# Notebook: designing a minibinder against ribosome-binding factor A

The target is ribosome-binding factor A, a bacterial protein that helps the small ribosomal subunit mature. The binder is a 72-residue helical minibinder.

Target: MRWWRLKMPKSRNLSRNESLMLRHLSEIISYKVGDPSLGLATVSAVELTRDYSYAKVYISFLGDGDVEAKMEILNNASGFIRHELSQKMNIRKTPELRFIYDDTFERVAKLDELLKRTKK

Starting design: SFIEEIEDYIKFAESFKHPELKRMALRLLNAALRFAEIAKKKRSKKAYEEAKKEFKAAKKVLKRLEELEANQ

The predicted pose of the binder on its target:
């Protein structure tokens, strides 16, 4: 009987840390940022640089609202959020956080609407 | 459970090759998973409904991925 160990090509510390950051940032943003004007928000993706200097944090919001105002709340809280993250990750260098609005839901909804029009 | 179903779809989505559509599906599934966990923890009907909306959108993208990659 032969044994093959298939190595995942993207099984890196970077990918693992992106997944962990996504979970921790989701908790911090959902439960610890206490601005009611933010409403309910969560993290849909994290893209960490290889040297850990920066992380793009993609944000999804519940409901309608002024996205620009909500993004400003997150940016103003970035120091607090980064501090909370540093206590959970136990890594030598905690990245600076760049919050990015995730418009994927709107893009899919618009594509679906366009496809319905072309079928007529 | 609903959370377990979303987690299974994340694994399924990771099997596709098309980089842009795969990224879109995973972002929607991650958002769905996070809102579903919030809904469970806070007993939030609004978060649960949002999780369902995100999950439905993700399944539309995955259906498109299946169609595109079925001939490969």
């Amino acid at each position: 009987m032969r044994w093959w160990r298939l190595k995942m090509p993207k099984s890196r510390n970077l990918s693992r840390n992106e997944s962990l950051m996504l979970r921790h940032l989701s908790e911090i943003i959902s439960y610890k940022v206490g601005d009611p004007s933010l409403g309910l928000a969560t993290v849909s993706a994290v893209e960490l640089t290889r040297d850990y200097s920066y992380a793009k944090v993609y944000i999804s919001f519940l409901g309608d609202g002024d996205v620009e105002a909500k993004m400003e709340i997150l940016n103003n809280a970035s120091g607090f959020i980064r501090h909370e993250l540093s206590q959970k990750m136990n890594i030598r260098k905690t990245p600076e956080l760049r919050f990015i609005y995730d418009d994927t839901f709107e893009r899919v909804a618009k594509l679906d609407e366009l496809l319905k029009r072309t079928k007529k | 459970s609903f959370i377990e179903e979303i987690e299974d779809y994340i694994k399924f989505a990771e099997s596709f090759k098309h980089p842009e559509l795969k990224r879109m599906a995973l972002r929607l599934l991650n958002a769905a998973l996070r809102f579903a966990e919030i809904a469970k923890k806070k007993r939030s009907k609004k978060a649960y409904e949002e999780a369902k909306k995100e999950f439905k959108a993700a399944k539309k993208v995955l259906k498109r991925l299946e169609e595109l990659e079925a001939n490969q």

The site poses a mixed chemical problem. Greasy and aromatic target residues (Y31, L40, L62, F105, V108) sit among charged ones (E27, E47, R107, D112), beside a strand carrying small polar residues such as T42 and S44. A binder must cover the first group without leaving the second unpaired. The starting design approaches with two helices. On helix 2, binder R27 pairs with target E47, the side chain of N30 hydrogen-bonds to the backbone of target S44, and F35 lies against L40, T42, S60 and L62. On helix 3, binder K53 and A57 meet F105, while K60 pairs with D112.

Structures and outcomes alike are computed here; nothing has been measured at the bench. Each mutant is compared with the baseline, meaning the best design so far.

## 1. S44->N and K60->R

Binder S44, in the loop between helices 2 and 3, has no lasting contact with the target. K60, on helix 3, lies against target D112 and forms a salt bridge with it.

Predicted binding is essentially unchanged, so the baseline stays as it is. R60 keeps the salt bridge, and N44 only grazes target L40. The likely reason is that lysine and arginine both bring the positive charge that D112 can pair with.

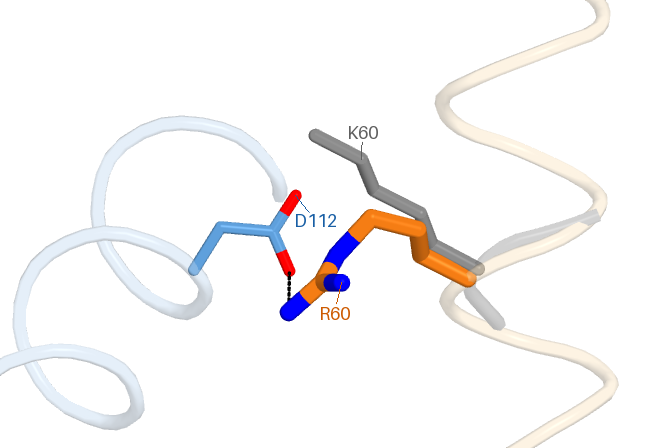
Close-up of K60->R beside target D112, with the old side chain gray, the new one orange and the target residue blue. Throughout, dashed lines are the polar contacts of just the one model drawn; the discussion ignores those that don't recur across predictions.

## 2. K41->R and R64->V

Binder K41, on helix 2, rests against target Y31. R64, on helix 3, has no lasting target contact.

Predicted binding is stronger, and both replacements enter the baseline. R41 keeps Y31 and adds a salt bridge with target E27; V64 still touches nothing steadily. Elsewhere, binder N30 reaches target L22 and E54 reaches F105. Arginine's charge suits E27, but the two replacements came together, so the source of the gain is unresolved.

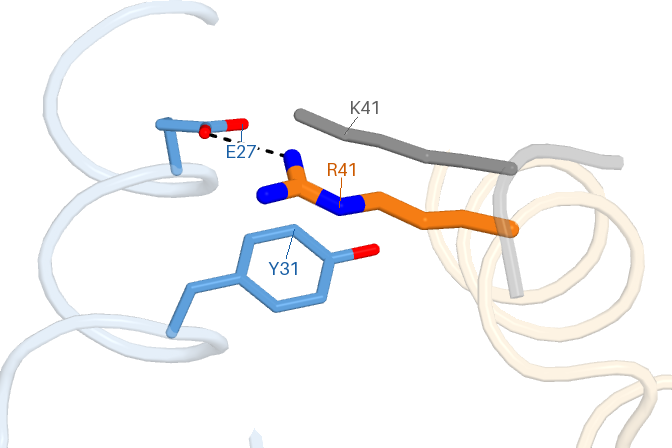
Close-up of K41->R with target residues E27 and Y31.

## 3. K17->L and K53->V

Binder K17, in the loop before helix 2, makes no lasting target contact. K53, on helix 3, lies along target F105.

The modelled interface deteriorates, and neither replacement is kept. Yet L17 now rests on target W3 and W4, and V53 still meets F105. The contacts do not explain the loss: this mutant gains greasy contact near the target's start and is still predicted to bind less well.

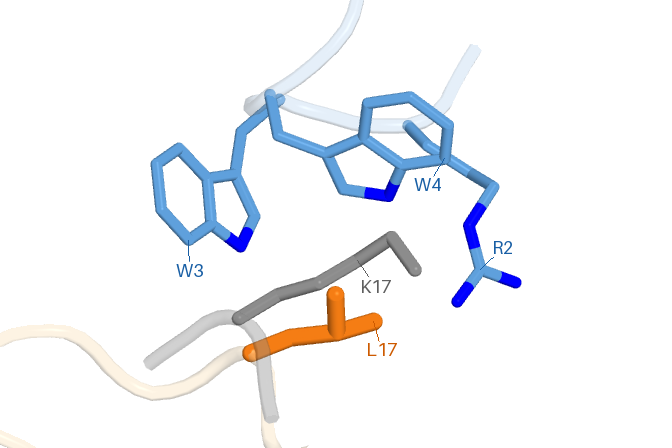
Close-up of K17->L with target residues R2, W3 and W4.

## 4. K53->R and A57->W

Both positions are on helix 3. In the baseline, binder K53 touches target F105, and the small A57 touches F105 and V108.

This mutant is predicted to diminish binding severely, and the baseline stands. R53 keeps F105, while W57 spreads over F105, V108, A109 and D112. Meanwhile, binder E54 loses F105 and K60 no longer lies against D112. Tryptophan's bulk may crowd its neighbors, although K53->R changes at the same time and could share the blame.

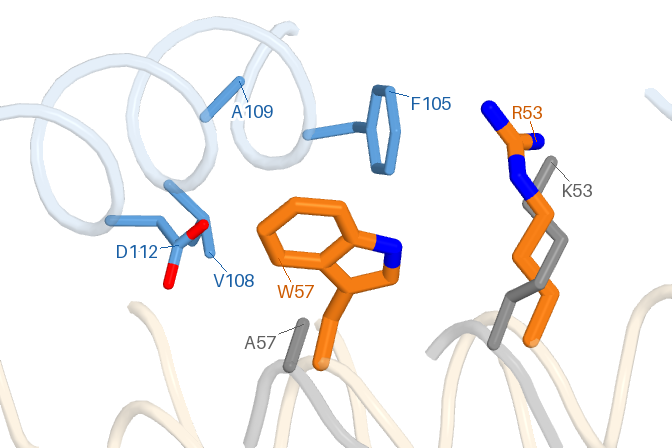
Close-up of A57->W and K53->R with target residues F105, V108, A109 and D112.

## 5. M24->D and A57->L

Binder M24, on helix 2, lies against target T104 and R107. A57, on helix 3, again starts as the small residue touching F105 and V108.

Predicted affinity is higher, and both replacements join the baseline. D24 forms a salt bridge with target R107 and touches T104 and V108. L57 covers F105, V108, A109 and D112, while binder V61 loses its firm hold on V108. An acid facing R107 and a mid-sized greasy side chain near F105 both make chemical sense, but their shares cannot be separated.

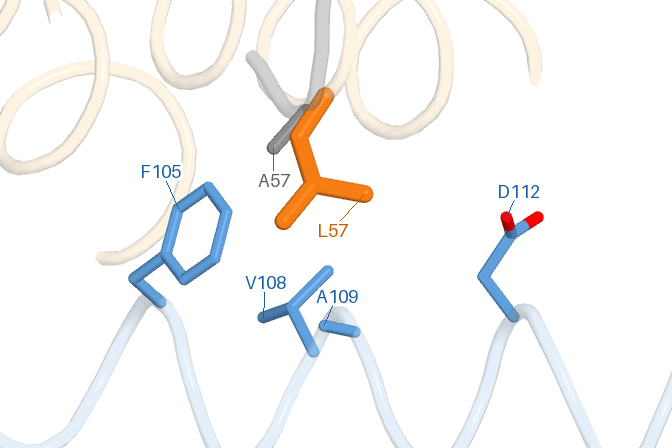
Close-up of A57->L with target residues F105, V108, A109 and D112.

## 6. R34->G and K42->L

Binder R34, on helix 2, touches target L22, S26 and T42. K42, near the end of the same helix, rests on target Y31.

The modelled interface improves, and both replacements are carried forward. G34 has almost no contact left, only a brush with T42, while L42 stays on Y31. Nearby, binder F35 gains A41, I38 gains Y31 and R27 gains T104. One plausible factor is the uncharged leucine, which suits the aromatic face of Y31; the effect of G34 is not isolated.

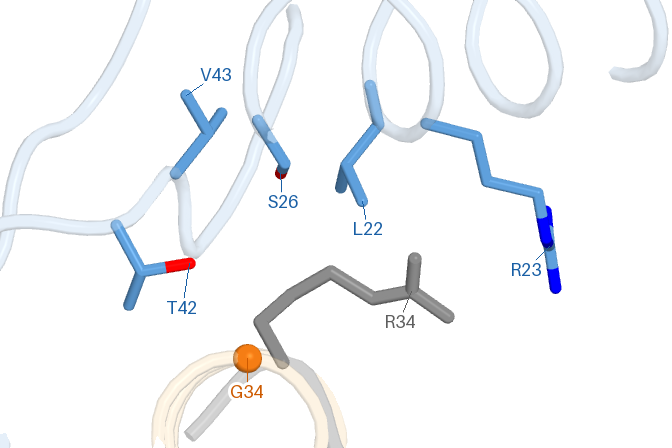
Close-up of R34->G with target residues L22, R23, S26, T42 and V43.

## 7. A31->K and E54->V

Binder A31, on helix 2, lightly meets target T42, S44 and S60. E54, on helix 3, lies against F105.

Predicted binding holds level, and the baseline is retained. K31 settles on S60, V54 keeps F105, and binder R27 loses its contact with target S44. Since V54 preserves the contact with F105, a negative charge at position 54 is probably not essential.

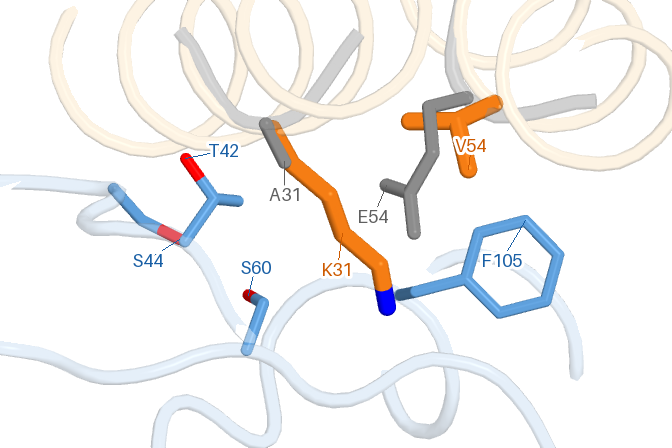
Close-up of A31->K and E54->V with target residues T42, S44, S60 and F105.

## 8. G34->V and V61->G

Binder G34, on helix 2, only brushes target T42. V61, on helix 3, has a similarly faint contact with V108.

Predicted binding is far weaker, and both replacements are dropped. V34 grazes L22, R23, S26, T42 and V43 without settling on any of them, and G61 still only skims V108. Binder D24 loses V108, and R27 loses A45 and T104, although V64 gains V108 and D112. Valine's added bulk may disturb the fit at position 34, but a glycine in helix 3 could also loosen the binder itself.

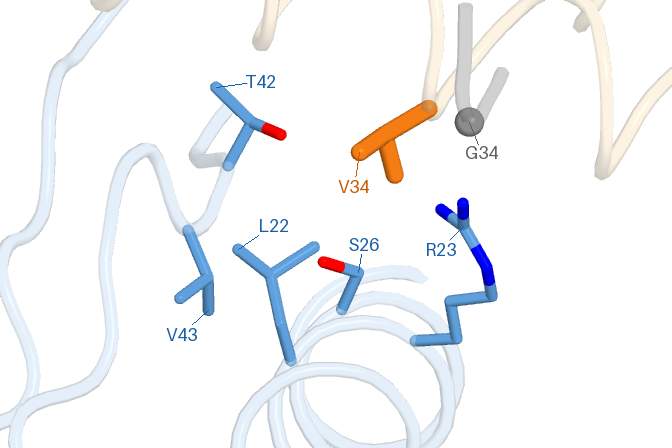
Close-up of G34->V, the old binder laid onto the new pose, with target residues L22, R23, S26, T42 and V43.

## 9. L28->V and A47->L

Binder L28, on helix 2, lies against target T104 and F105. A47, at the start of helix 3, lightly meets L40 and L62.

Predicted binding is reduced, and the baseline does not change. V28 keeps T104 but loses F105; L47 takes firmer hold of L40. Binder R27 also shifts, losing S44 and T104 and coming close to the like-charged R107. Valine is shorter than leucine, which probably explains the lost reach to F105, though A47->L may contribute to the decline.

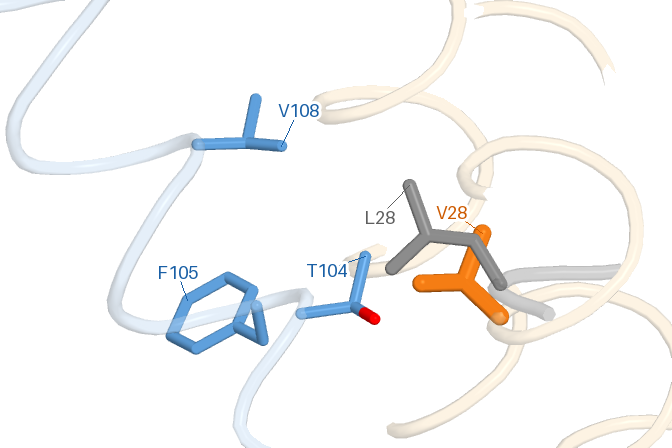
Close-up of L28->V with target residues T104, F105 and V108.

## 10. R41->E and L42->P

Both positions lie near the end of helix 2. Binder R41 pairs with target E27 and rests on Y31; L42 also rests on Y31.

Predicted affinity is lower, and the baseline keeps R41 and L42. E41 only skims Y31, P42 has no lasting contact, and binder I38 loses Y31 as well. Glutamate puts a negative charge near the negative E27, and proline tends to disrupt helices; either could be responsible.

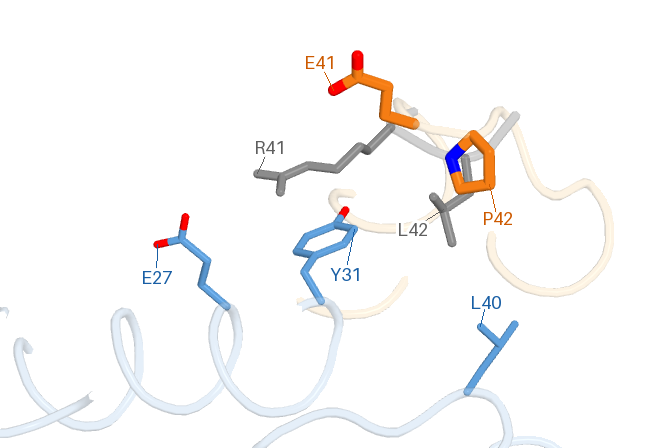
Close-up of R41->E and L42->P with target residues E27, Y31 and L40.

## 11. L26->T and R27->L

Binder L26, on helix 2, barely meets target S44. R27 beside it is busy: it lies against S44, A45, Y58 and T104 and pairs with E47.

The change leaves predicted binding about where it was, and the baseline remains. T26 behaves like L26. L27 keeps S44, A45 and T104 but gives up the salt bridge, which binder R23 takes over while also hydrogen-bonding to Y58. That substitution of one arginine for another probably softens the loss.

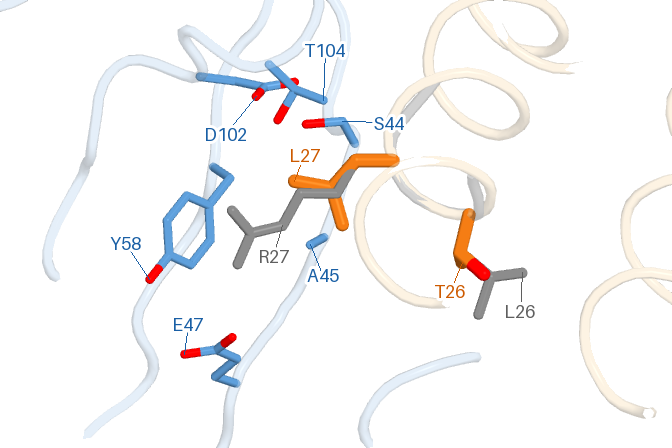
Close-up of R27->L and L26->T with target residues S44, A45, E47, Y58, D102 and T104.

## 12. F35->L and A47->K

Binder F35, on helix 2, spans target A41, T42, S60, F61 and L62. A47, on helix 3, lightly meets L40 and L62.

This mutant is predicted to lose a great deal of binding, and it is set aside. L35 holds only T42 and L62, K47 leans on L40, and binder L42 loses Y31. Leucine is smaller than phenylalanine and lacks its aromatic ring, so poorer coverage is a likely factor, with K47 as a possible accomplice.

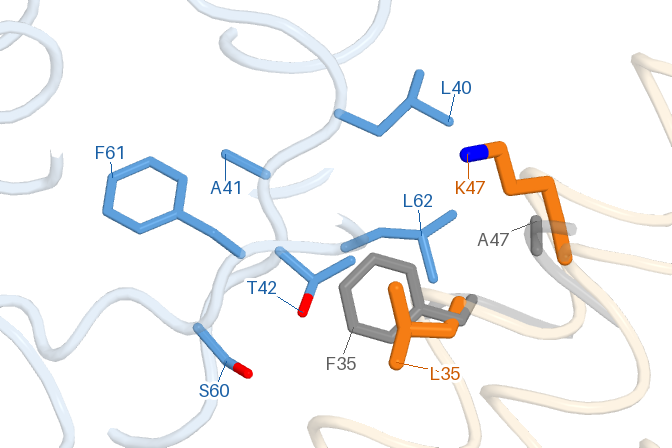
Close-up of F35->L and A47->K with target residues L40, A41, T42, S60, F61 and L62.

## 13. R41->L and E54->K

Binder R41, on helix 2, pairs with target E27 and rests on Y31. E54, on helix 3, touches F105.

Predicted binding barely moves, so the baseline is unaltered. L41 keeps Y31 but cannot pair with E27; K54 keeps F105, while binder L42 loses Y31. The retained contact with Y31 may compensate for the missing charge pair.

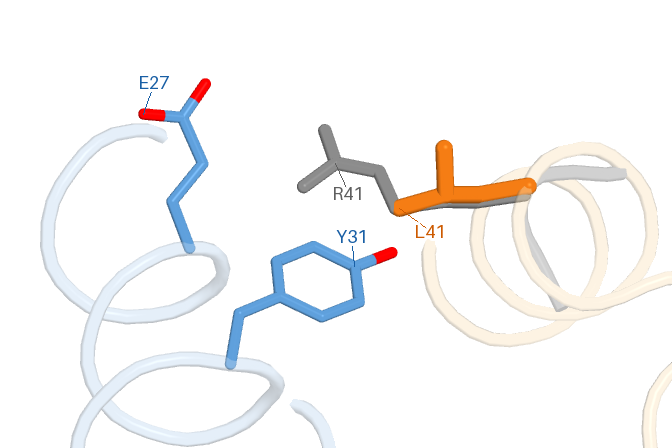
Close-up of R41->L with target residues E27 and Y31.

## 14. Y9->K and L42->Y

Binder Y9, on helix 1, has no lasting target contact. L42, on helix 2, rests on target Y31.

Predicted affinity is much the same, and the baseline stays put. K9 remains uninvolved. Y42 holds Y31 and adds L40, but binder R41 loses its salt bridge with E27. Leucine and tyrosine both offer a largely nonpolar surface to Y31, which may be why they are interchangeable here.

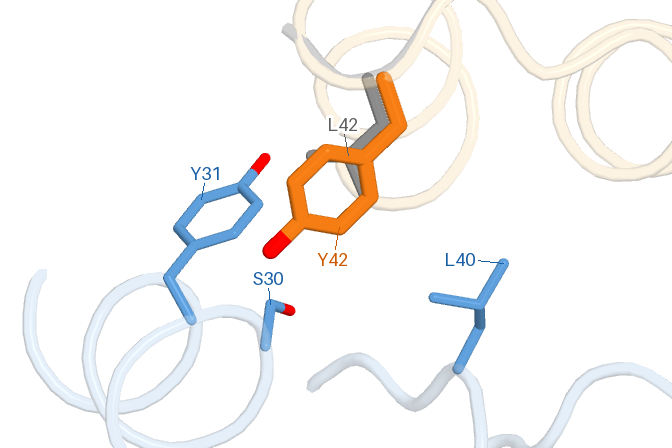
Close-up of L42->Y with target residues S30, Y31 and L40.

## 15. L26->F and E50->Y

Binder L26, on helix 2, faintly meets target S44. E50, on helix 3, lies against L62.

No real shift in predicted binding follows, and the baseline is kept. F26 and Y50 retain those same contacts, and binder F35 gains L40. Unchanged partners at both positions fit the flat result.

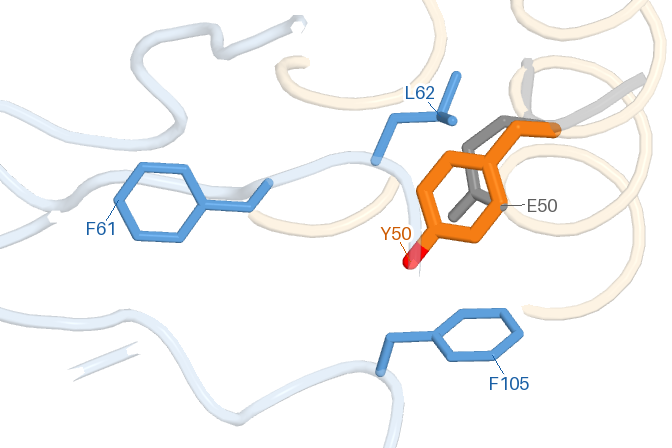
Close-up of E50->Y with target residues F61, L62 and F105.

## 16. K53->L and V61->I

Binder K53, on helix 3, lies along target F105. V61, farther along, lightly meets V108.

Predicted binding is again level with the baseline, which is not replaced. L53 keeps F105, and I61 holds V108 more firmly. Isoleucine's extra size probably accounts for that firmer contact, but it brings no predicted gain.

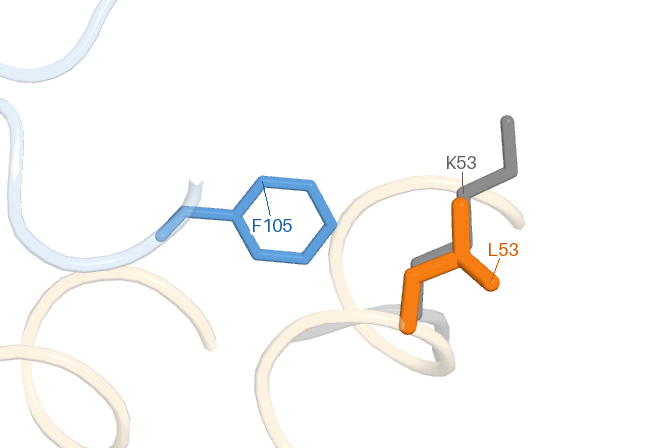
Close-up of K53->L with target residue F105.

## The final design

The best design is the baseline set by the M24->D, A57->L, R34->G and K42->L replacements on top of K41->R and R64->V. Its predicted binding is far stronger than that of the starting design, and its modelled interface is confident.

Final design: SFIEEIEDYIKFAESFKHPELKRDALRLLNAALGFAEIAKRLRSKKAYEEAKKEFKLAKKVLKVLEELEANQ

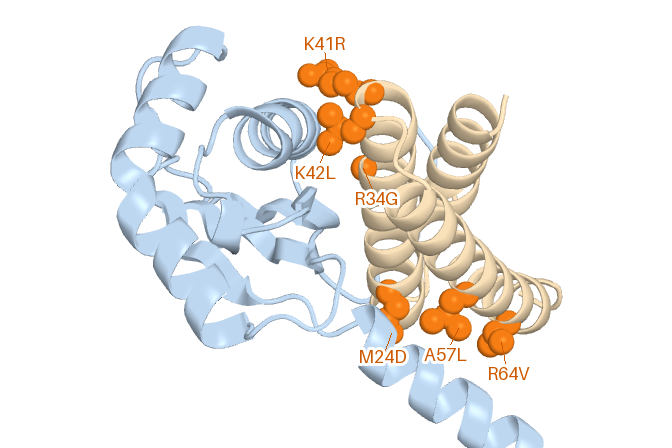
The whole final complex, target pale blue and binder pale orange, with the side chains that differ from the start as orange spheres.

## What this target wants from a binder

The predictions favor a binder whose helix 2 carries most of the interface. At position 35 they favor phenylalanine, broad enough to cover A41 through L62 on the target strands; the leucine mutant falls far behind, though A47->K accompanies it. At position 28, leucine reaches both T104 and F105, and valine does not. N30 supplies a side-chain hydrogen bond to the backbone of target S44, and I38 covers S30, Y31 and L40; neither was varied, so their importance is untested.

Near target Y31, position 42 favors a nonpolar or aromatic side chain, with leucine and tyrosine equally acceptable. Position 41 accepts arginine or leucine, so the salt bridge with E27 looks useful but not essential. Glutamate there and proline at 42 are best avoided, although they were tested only together.

Charge matching suits the rest of the site. Aspartate at 24 can pair with R107, and lysine or arginine at 60 with D112. Target E47 welcomes an arginine, from position 27 or, when that is lost, from 23.

On helix 3, position 57 favors leucine over F105 and V108, while tryptophan may be too large. Positions 53 and 54 tolerate several side chains against F105, although valine at 53 appeared in a weaker mutant. Position 34 seems to want glycine rather than valine, with the caution that V61->G was present too.

The broader lesson is that more contacts do not guarantee better predicted binding: tryptophan at 57 and leucine at 17 both gained them in mutants that fared worse. Size, charge and fit have to agree.